# Designing a minibinder against a Methanocella peroxiredoxin

The target is a thioredoxin-dependent peroxiredoxin from an unclassified Methanocella.

Target sequence: MYRMGSRPQVGEKAPGFILRDCLGEDIGLSEYKGKRNVILAFYRGQSDKYSMEWLSQLRDDYIAFRGMDTEVLAVGPDNIENTLNIGGRYDIPFKLLCDPGLEVVRQYGVYDDIMDNAMTSAFLIDMEGIIRYMYVGKVPQDVPSNVELIKHLRDVISE

Starting binder sequence: MKKRTRKAYRKYYRLFRRADKRLDAYERRPDESSEAHEREIAALKEELRELARELAELEAEMRQ

All structures and outcomes here are computed predictions, plausible but untested by experiment.

## The first helix opposite target R66

Design 1 makes the mutations D20E and L23Q in the starting binder and is a far poorer predicted binder. Binder D20, on the first helix, originally lies against target R66, forms a salt bridge with it and hydrogen-bonds to target Y62, despite the nearby negative charge of target E71. Binder L23 only grazes target R36 and R66. The mutant cannot be placed reliably on the target, so its contacts are unknown. Glutamate keeps the charge but is one carbon longer and may overshoot the partners that aspartate reaches, though L23Q could also contribute.

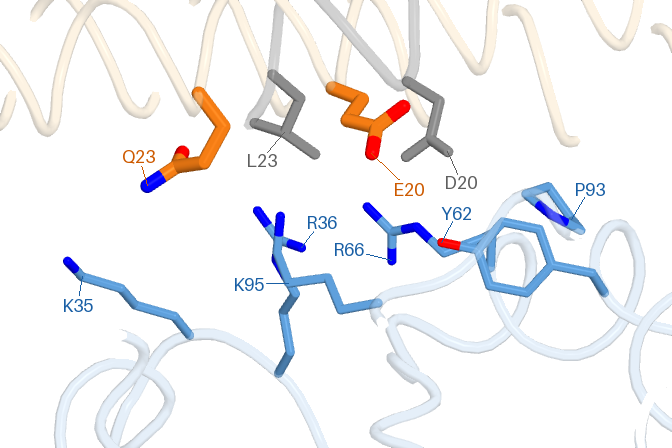
D20E and L23Q, with the variant laid onto the earlier pose, showing old side chains in gray, new ones in orange and target K35, R36, Y62, R66, P93 and K95 in blue. Dashes in these pictures mark polar contacts in a single prediction; the discussion ignores those that don't recur across predictions.

Design 2 combines F16V, D20F and K45H, giving a much poorer predicted binder than the start, which remains the incumbent. In the incumbent, binder F16 rests against target I63 and R66, and binder K45, on the second helix, hydrogen-bonds to the backbone of target K35. Again no dependable pose emerges. Valine offers less nonpolar surface than phenylalanine, a ring at position 20 cannot form a salt bridge, and histidine has less reach than lysine. Any of these could account for the loss.

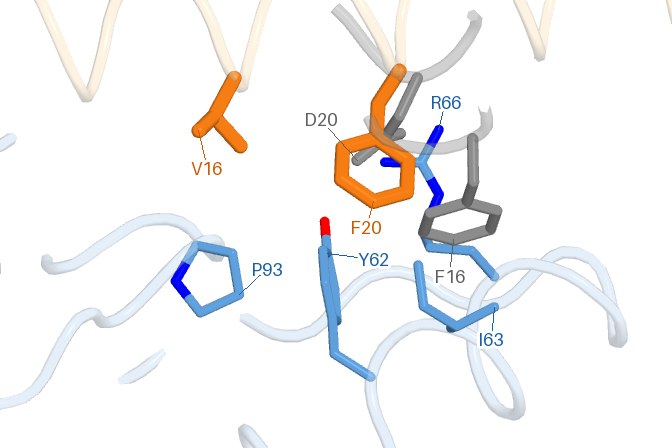
D20F and F16V beside target Y62, I63, R66 and P93.

With F16Y, D20E and K45Q, design 3 is also a far poorer predicted binder. Its placement is too uncertain to yield contacts. The mutations add a hydroxyl to the ring beside target I63, lengthen the acid paired with target R66 and remove the charge near target K35. All the designs so far replace binder D20, which suggests that aspartate matters there, but none changes it alone.

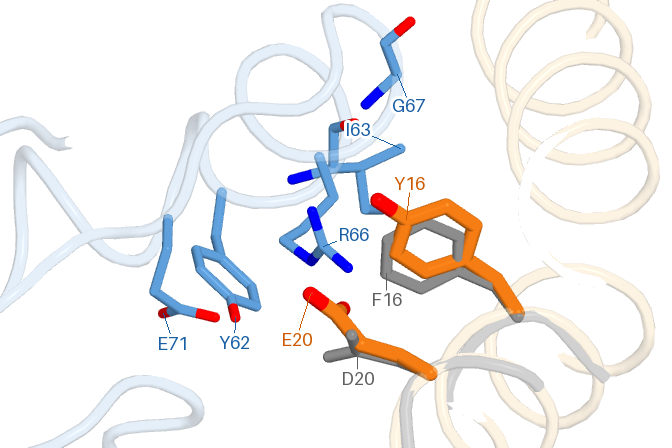
D20E and F16Y, with the variant laid onto the earlier pose, near target Y62, I63, R66, G67 and E71.

## The connecting loop and the N-terminal flank

Design 4, carrying E32N and E47K, is about as good a predicted binder as the incumbent. In the binder's loop, E32 has no lasting contact with the target, and N32 merely brushes target K35. Binder position 47 stays clear with either charge. Neither mutation is kept.

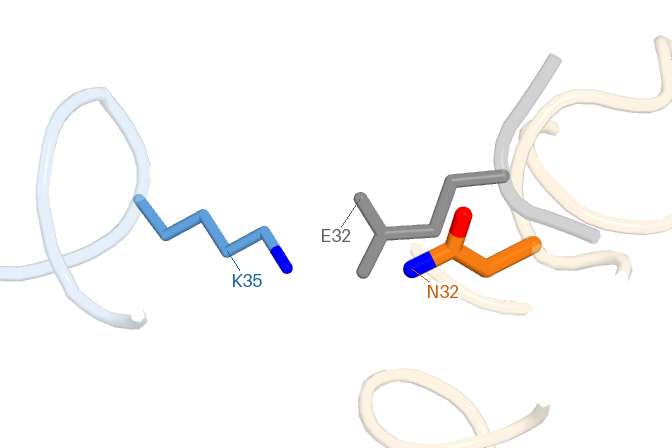
E32N next to target K35.

R4E and T5I leave design 5 neither a better nor a poorer predicted binder. Both lie early in the binder's first helix and are off the interface before and after, which probably explains why a charge reversal and an added hydrophobic group are tolerated. The start is still the incumbent.

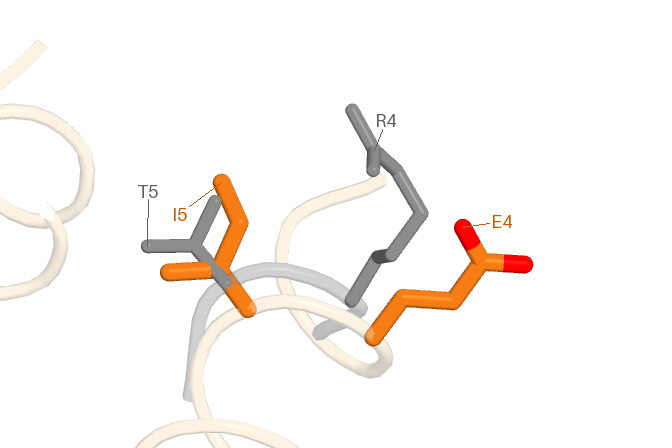
R4E and T5I, with no target residue near enough to draw.

## The surfaces around target I63 and K35

Design 6 introduces K7R, K45R and A56L and is a far better predicted binder. On the binder's second helix, A56 makes no steady contact, whereas L56 reaches target I63 and A64. Binder R45 lies along target K35 in place of the lysine's backbone hydrogen bond, and position 7 remains off the interface. Meanwhile binder L48 settles against target R66 as binder D20 loses its close packing there.

A plausible reading is that leucine extends the nonpolar cluster that binder Y13, F16 and L55 form around target I63, shielding more of that target helix from water. The mutations arrive together, however, so none can take sole credit. All three carry forward in the new incumbent.

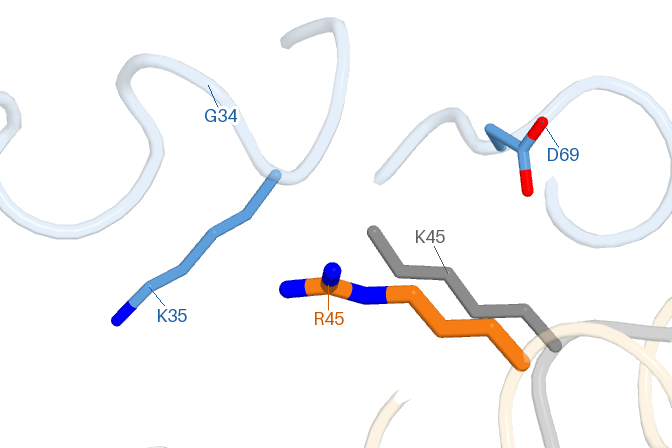
K45R with target G34, K35 and D69.

Adding L23F and R28Y makes design 7 a much poorer predicted binder than this incumbent. Binder R28 forms salt bridges with target E25 and E31 and a hydrogen bond to the backbone of target D26, and tyrosine exchanges all of this for contact with target G34. Where binder L23 hardly meets the target, F23 presses against target K35 and R36 and makes a backbone hydrogen bond with K35.

The rest of the interface shifts too. Binder D20 gains a salt bridge to target R36, and binder D24 and Y26 gain backbone hydrogen bonds with target K35. The links from binder R17, D20 and E27 to target P93, Y62 and R36, respectively, disappear. The new contacts apparently cannot repay the loss of the old arrangement, and both mutations are dropped.

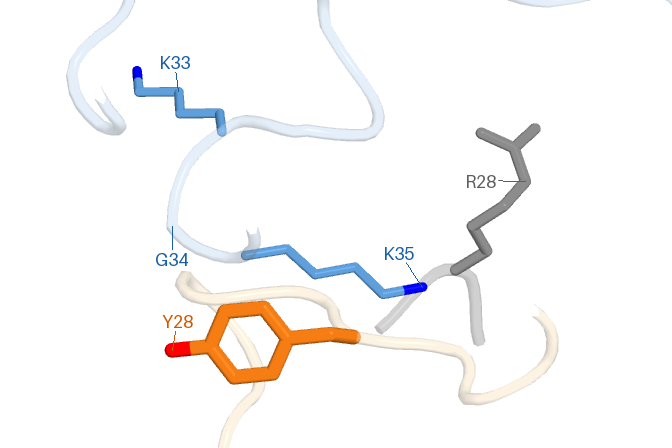
R28Y, with the old binder laid onto the new pose, near target K33, G34 and K35.

Design 8, with E47R and L48I, is a better predicted binder and becomes the incumbent. Binder I48 leans on target R66 just as leucine does, and position 47 still has no stable partner. The one addition is that binder R45 comes close to target R36, a pairing of like charges that would not normally help. The branched isoleucine may fit more snugly, but the contacts do not explain the gain or separate the two mutations.

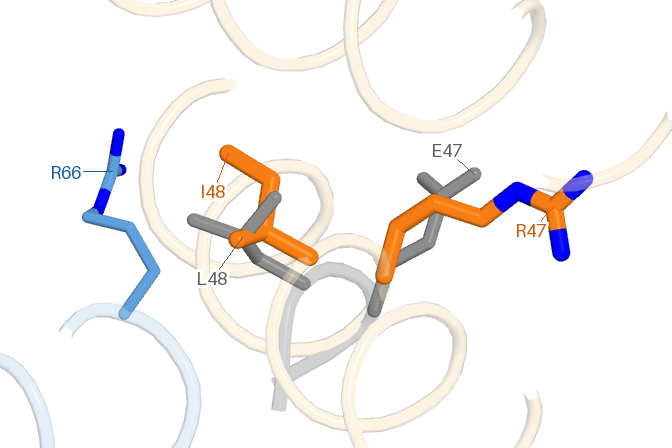
L48I and E47R beside target R66.

## The periphery and the rim beside target I63

M1S and E32Q make design 9 a comparable predicted binder to the incumbent. Neither the binder's first residue nor loop position 32 engages the target in either form. Binder R17 picks up a hydrogen bond to the backbone of target P93 without evident benefit, and the mutations are not retained.

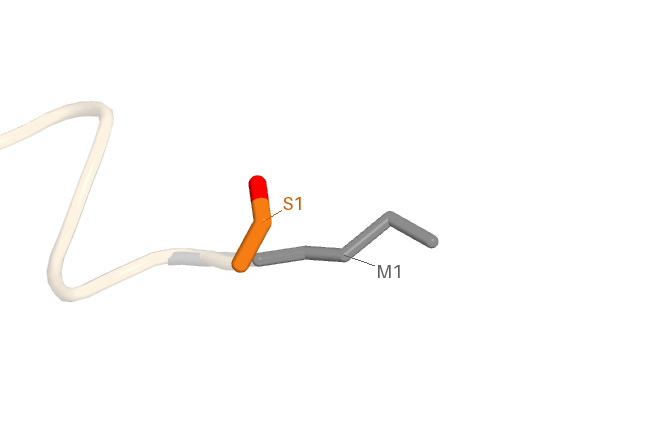
M1S, with no target residue within drawing range.

Design 10 carries E35P and M62L and is likewise level with the incumbent as a predicted binder. These positions sit at opposite ends of the binder's second helix, out of contact before and after. Proline is often tolerated in the first turn of a helix, which may be why it costs nothing apparent here. The incumbent stays.

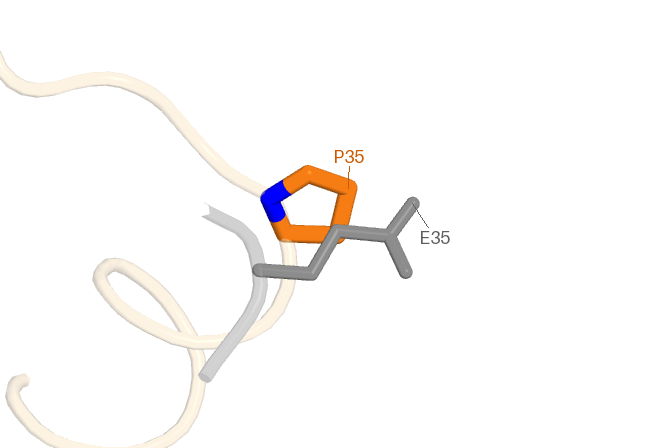
E35P, with no target residue close enough to show.

For design 11, the mutations are R4E, Y9F and E32Q, and the result is an equally good predicted binder, or nearly so. Binder Y9 only skims target I63, while F9, lacking the hydroxyl, sits firmly against it. Binder positions 4 and 32 remain uninvolved. The extra nonpolar contact brings no net gain in this combination, which is not adopted.

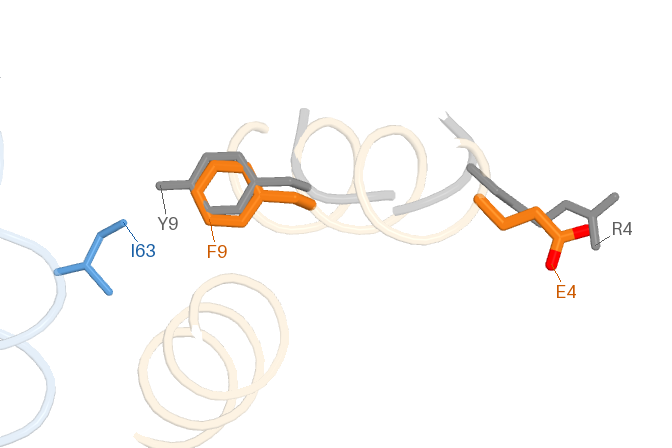
Y9F and R4E with target I63.

Design 12 pairs K3R with Y9F and is a far poorer predicted binder than the incumbent. Binder F9 again closes onto target I63, and neither lysine nor arginine at position 3 holds a contact. The contacts offer no explanation for the drop. Since design 11 tolerates Y9F, phenylalanine alone is not a sufficient reason.

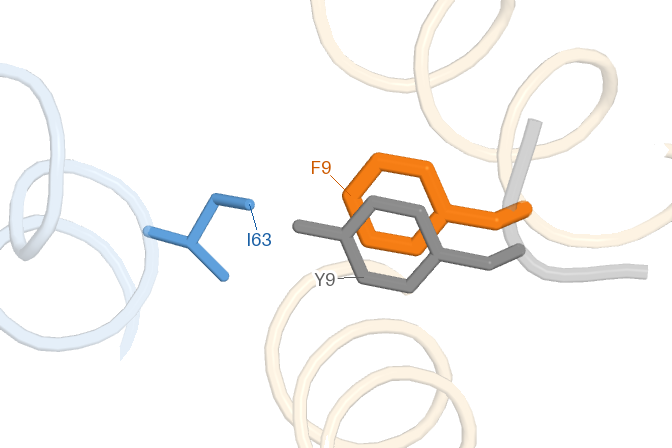
Y9F next to target I63.

Y9F with R29A, in design 13, also yields a much poorer predicted binder. Binder F9 meets target I63 as before, and binder R45 moves away from the like charge of target R36, neither of which looks harmful. Binder position 29, in the loop, has no regular contact as arginine or alanine. An indirect effect on the loop is possible, but the interface shows no cause.

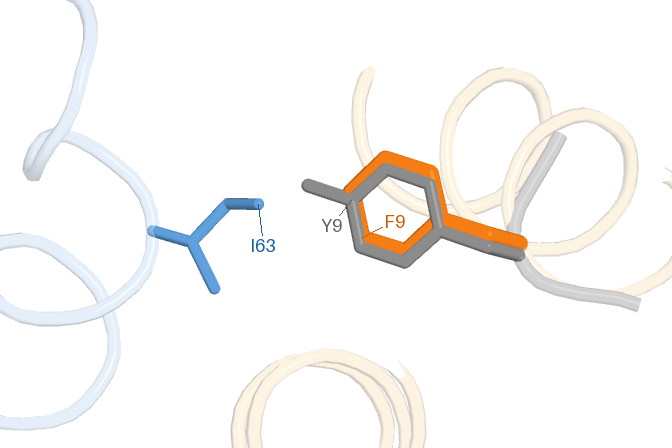
Y9F and the neighboring target I63.

## The charged contacts and their surroundings

Design 14 brings together E27M, R49H and E59V and is a far poorer predicted binder than the incumbent, still design 8. Binder E27 forms a salt bridge with target R36, whereas M27 simply lies against target K35 and R36. Binder R49 forms a salt bridge with target D69, whereas H49 hydrogen-bonds to it and touches both D69 and target G67. Binder V59 gives up the glutamate's faint contact with target I63.

Elsewhere, binder Y9 moves onto target I63 and binder R17 bonds to the backbone of target P93. The likely cost is the replacement of complementary charges with largely neutral side chains, although each mutation's share is unknown.

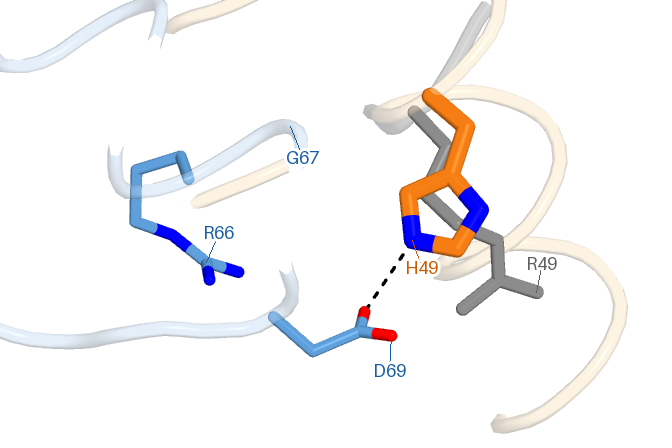
R49H with target R66, G67 and D69.

With E27R and S33G, design 15 is a poorer predicted binder. The reversed charge at binder position 27 leaves target R36 for salt bridges with target E25 and E31. R27 also rests against target E31 and Y32 and makes a backbone hydrogen bond with target K35, but it comes close to the positive target K95. Binder position 33 stays out of contact.

Binder L23 and D24 now engage target R36 as binder R45 withdraws from it. Binder R17 bonds to the backbone of target P93, and binder F16 loses target Y62. Repulsion from K95, the lost aromatic contact or a more flexible glycine loop may outweigh the new salt bridges. The incumbent is unchanged.

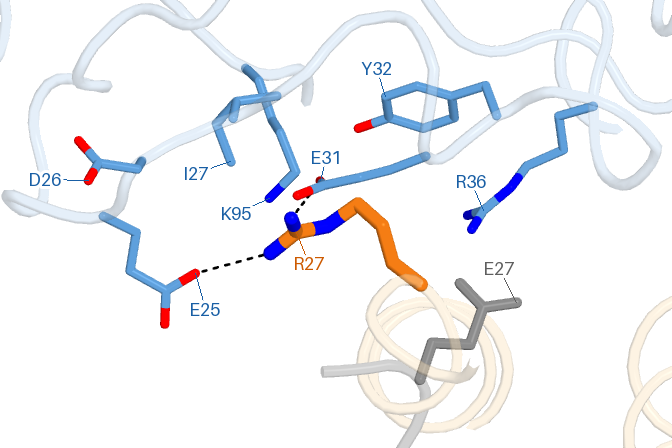
E27R among target E25, D26, I27, E31, Y32, R36 and K95.

Design 16, with L15A and E54R, is much the same as the incumbent as a predicted binder. The positions lie on the binder's first and second helices, and neither engages the target before or after. Shortening one side chain and reversing the other's charge seems harmless here, but neither mutation is kept.

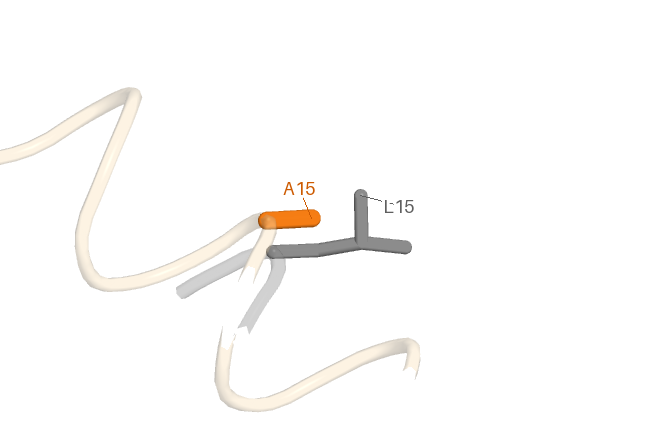
L15A, with no target residue near enough to appear.

R29A and R63K make design 17 a far poorer predicted binder. Neither binder position has a persistent contact in either form, so the interface does not explain the result. Both designs containing R29A fare badly, which hints that the arginine supports the turn between the helices. It is never mutated alone, so this remains an inference.

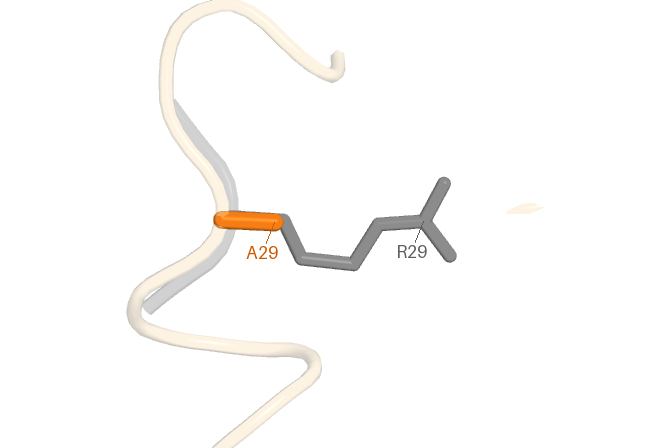
R29A, with no target residue close enough to draw.

## The whole interface

The best design is design 8, which carries K7R, K45R, E47R, L48I and A56L. It is a far better predicted binder than the start, and its interface is modelled with moderate confidence.

Final binder sequence: MKKRTRRAYRKYYRLFRRADKRLDAYERRPDESSEAHEREIAALRERIRELARELLELEAEMRQ

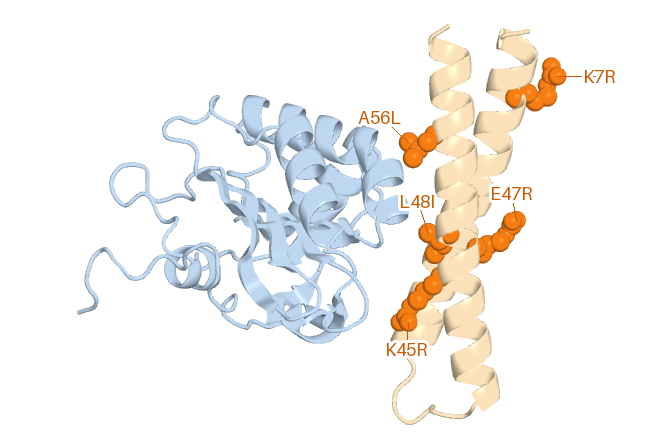
The final complex, with the target in pale blue, the binder in pale orange and side chains that differ from the start as orange spheres.

The predictions favor a nonpolar cluster around target I63, with aromatic residues at binder positions 13 and 16 and leucines at 55 and 56. Binder F16 also covers target Y62 and R66, L56 extends to target A64, and the aliphatic I48 flanks target R66. The long arginine side chains at binder positions 17 and 45 lie against target P93 and K35, respectively.

Around this core, the predictions favor matched charges. Acidic binder D20, D24 and E27 pair with target R66, K95 and R36, respectively. Binder R28 pairs with target E31 and bonds to the backbone of target D26, while binder R49 pairs with target D69.

They disfavor designs that enlarge binder D20, remove or reverse the charges at binder positions 27, 28 and 49, or trim binder R29 to alanine, although each warning rests on combined mutations. Phenylalanine at binder position 9 brings no predicted gain in any combination tried. Additional contacts are thus a weak guide on their own, and the predictions favor filling the space beside target I63 and A64 while keeping these charge pairs and the binder's loop arginine in place.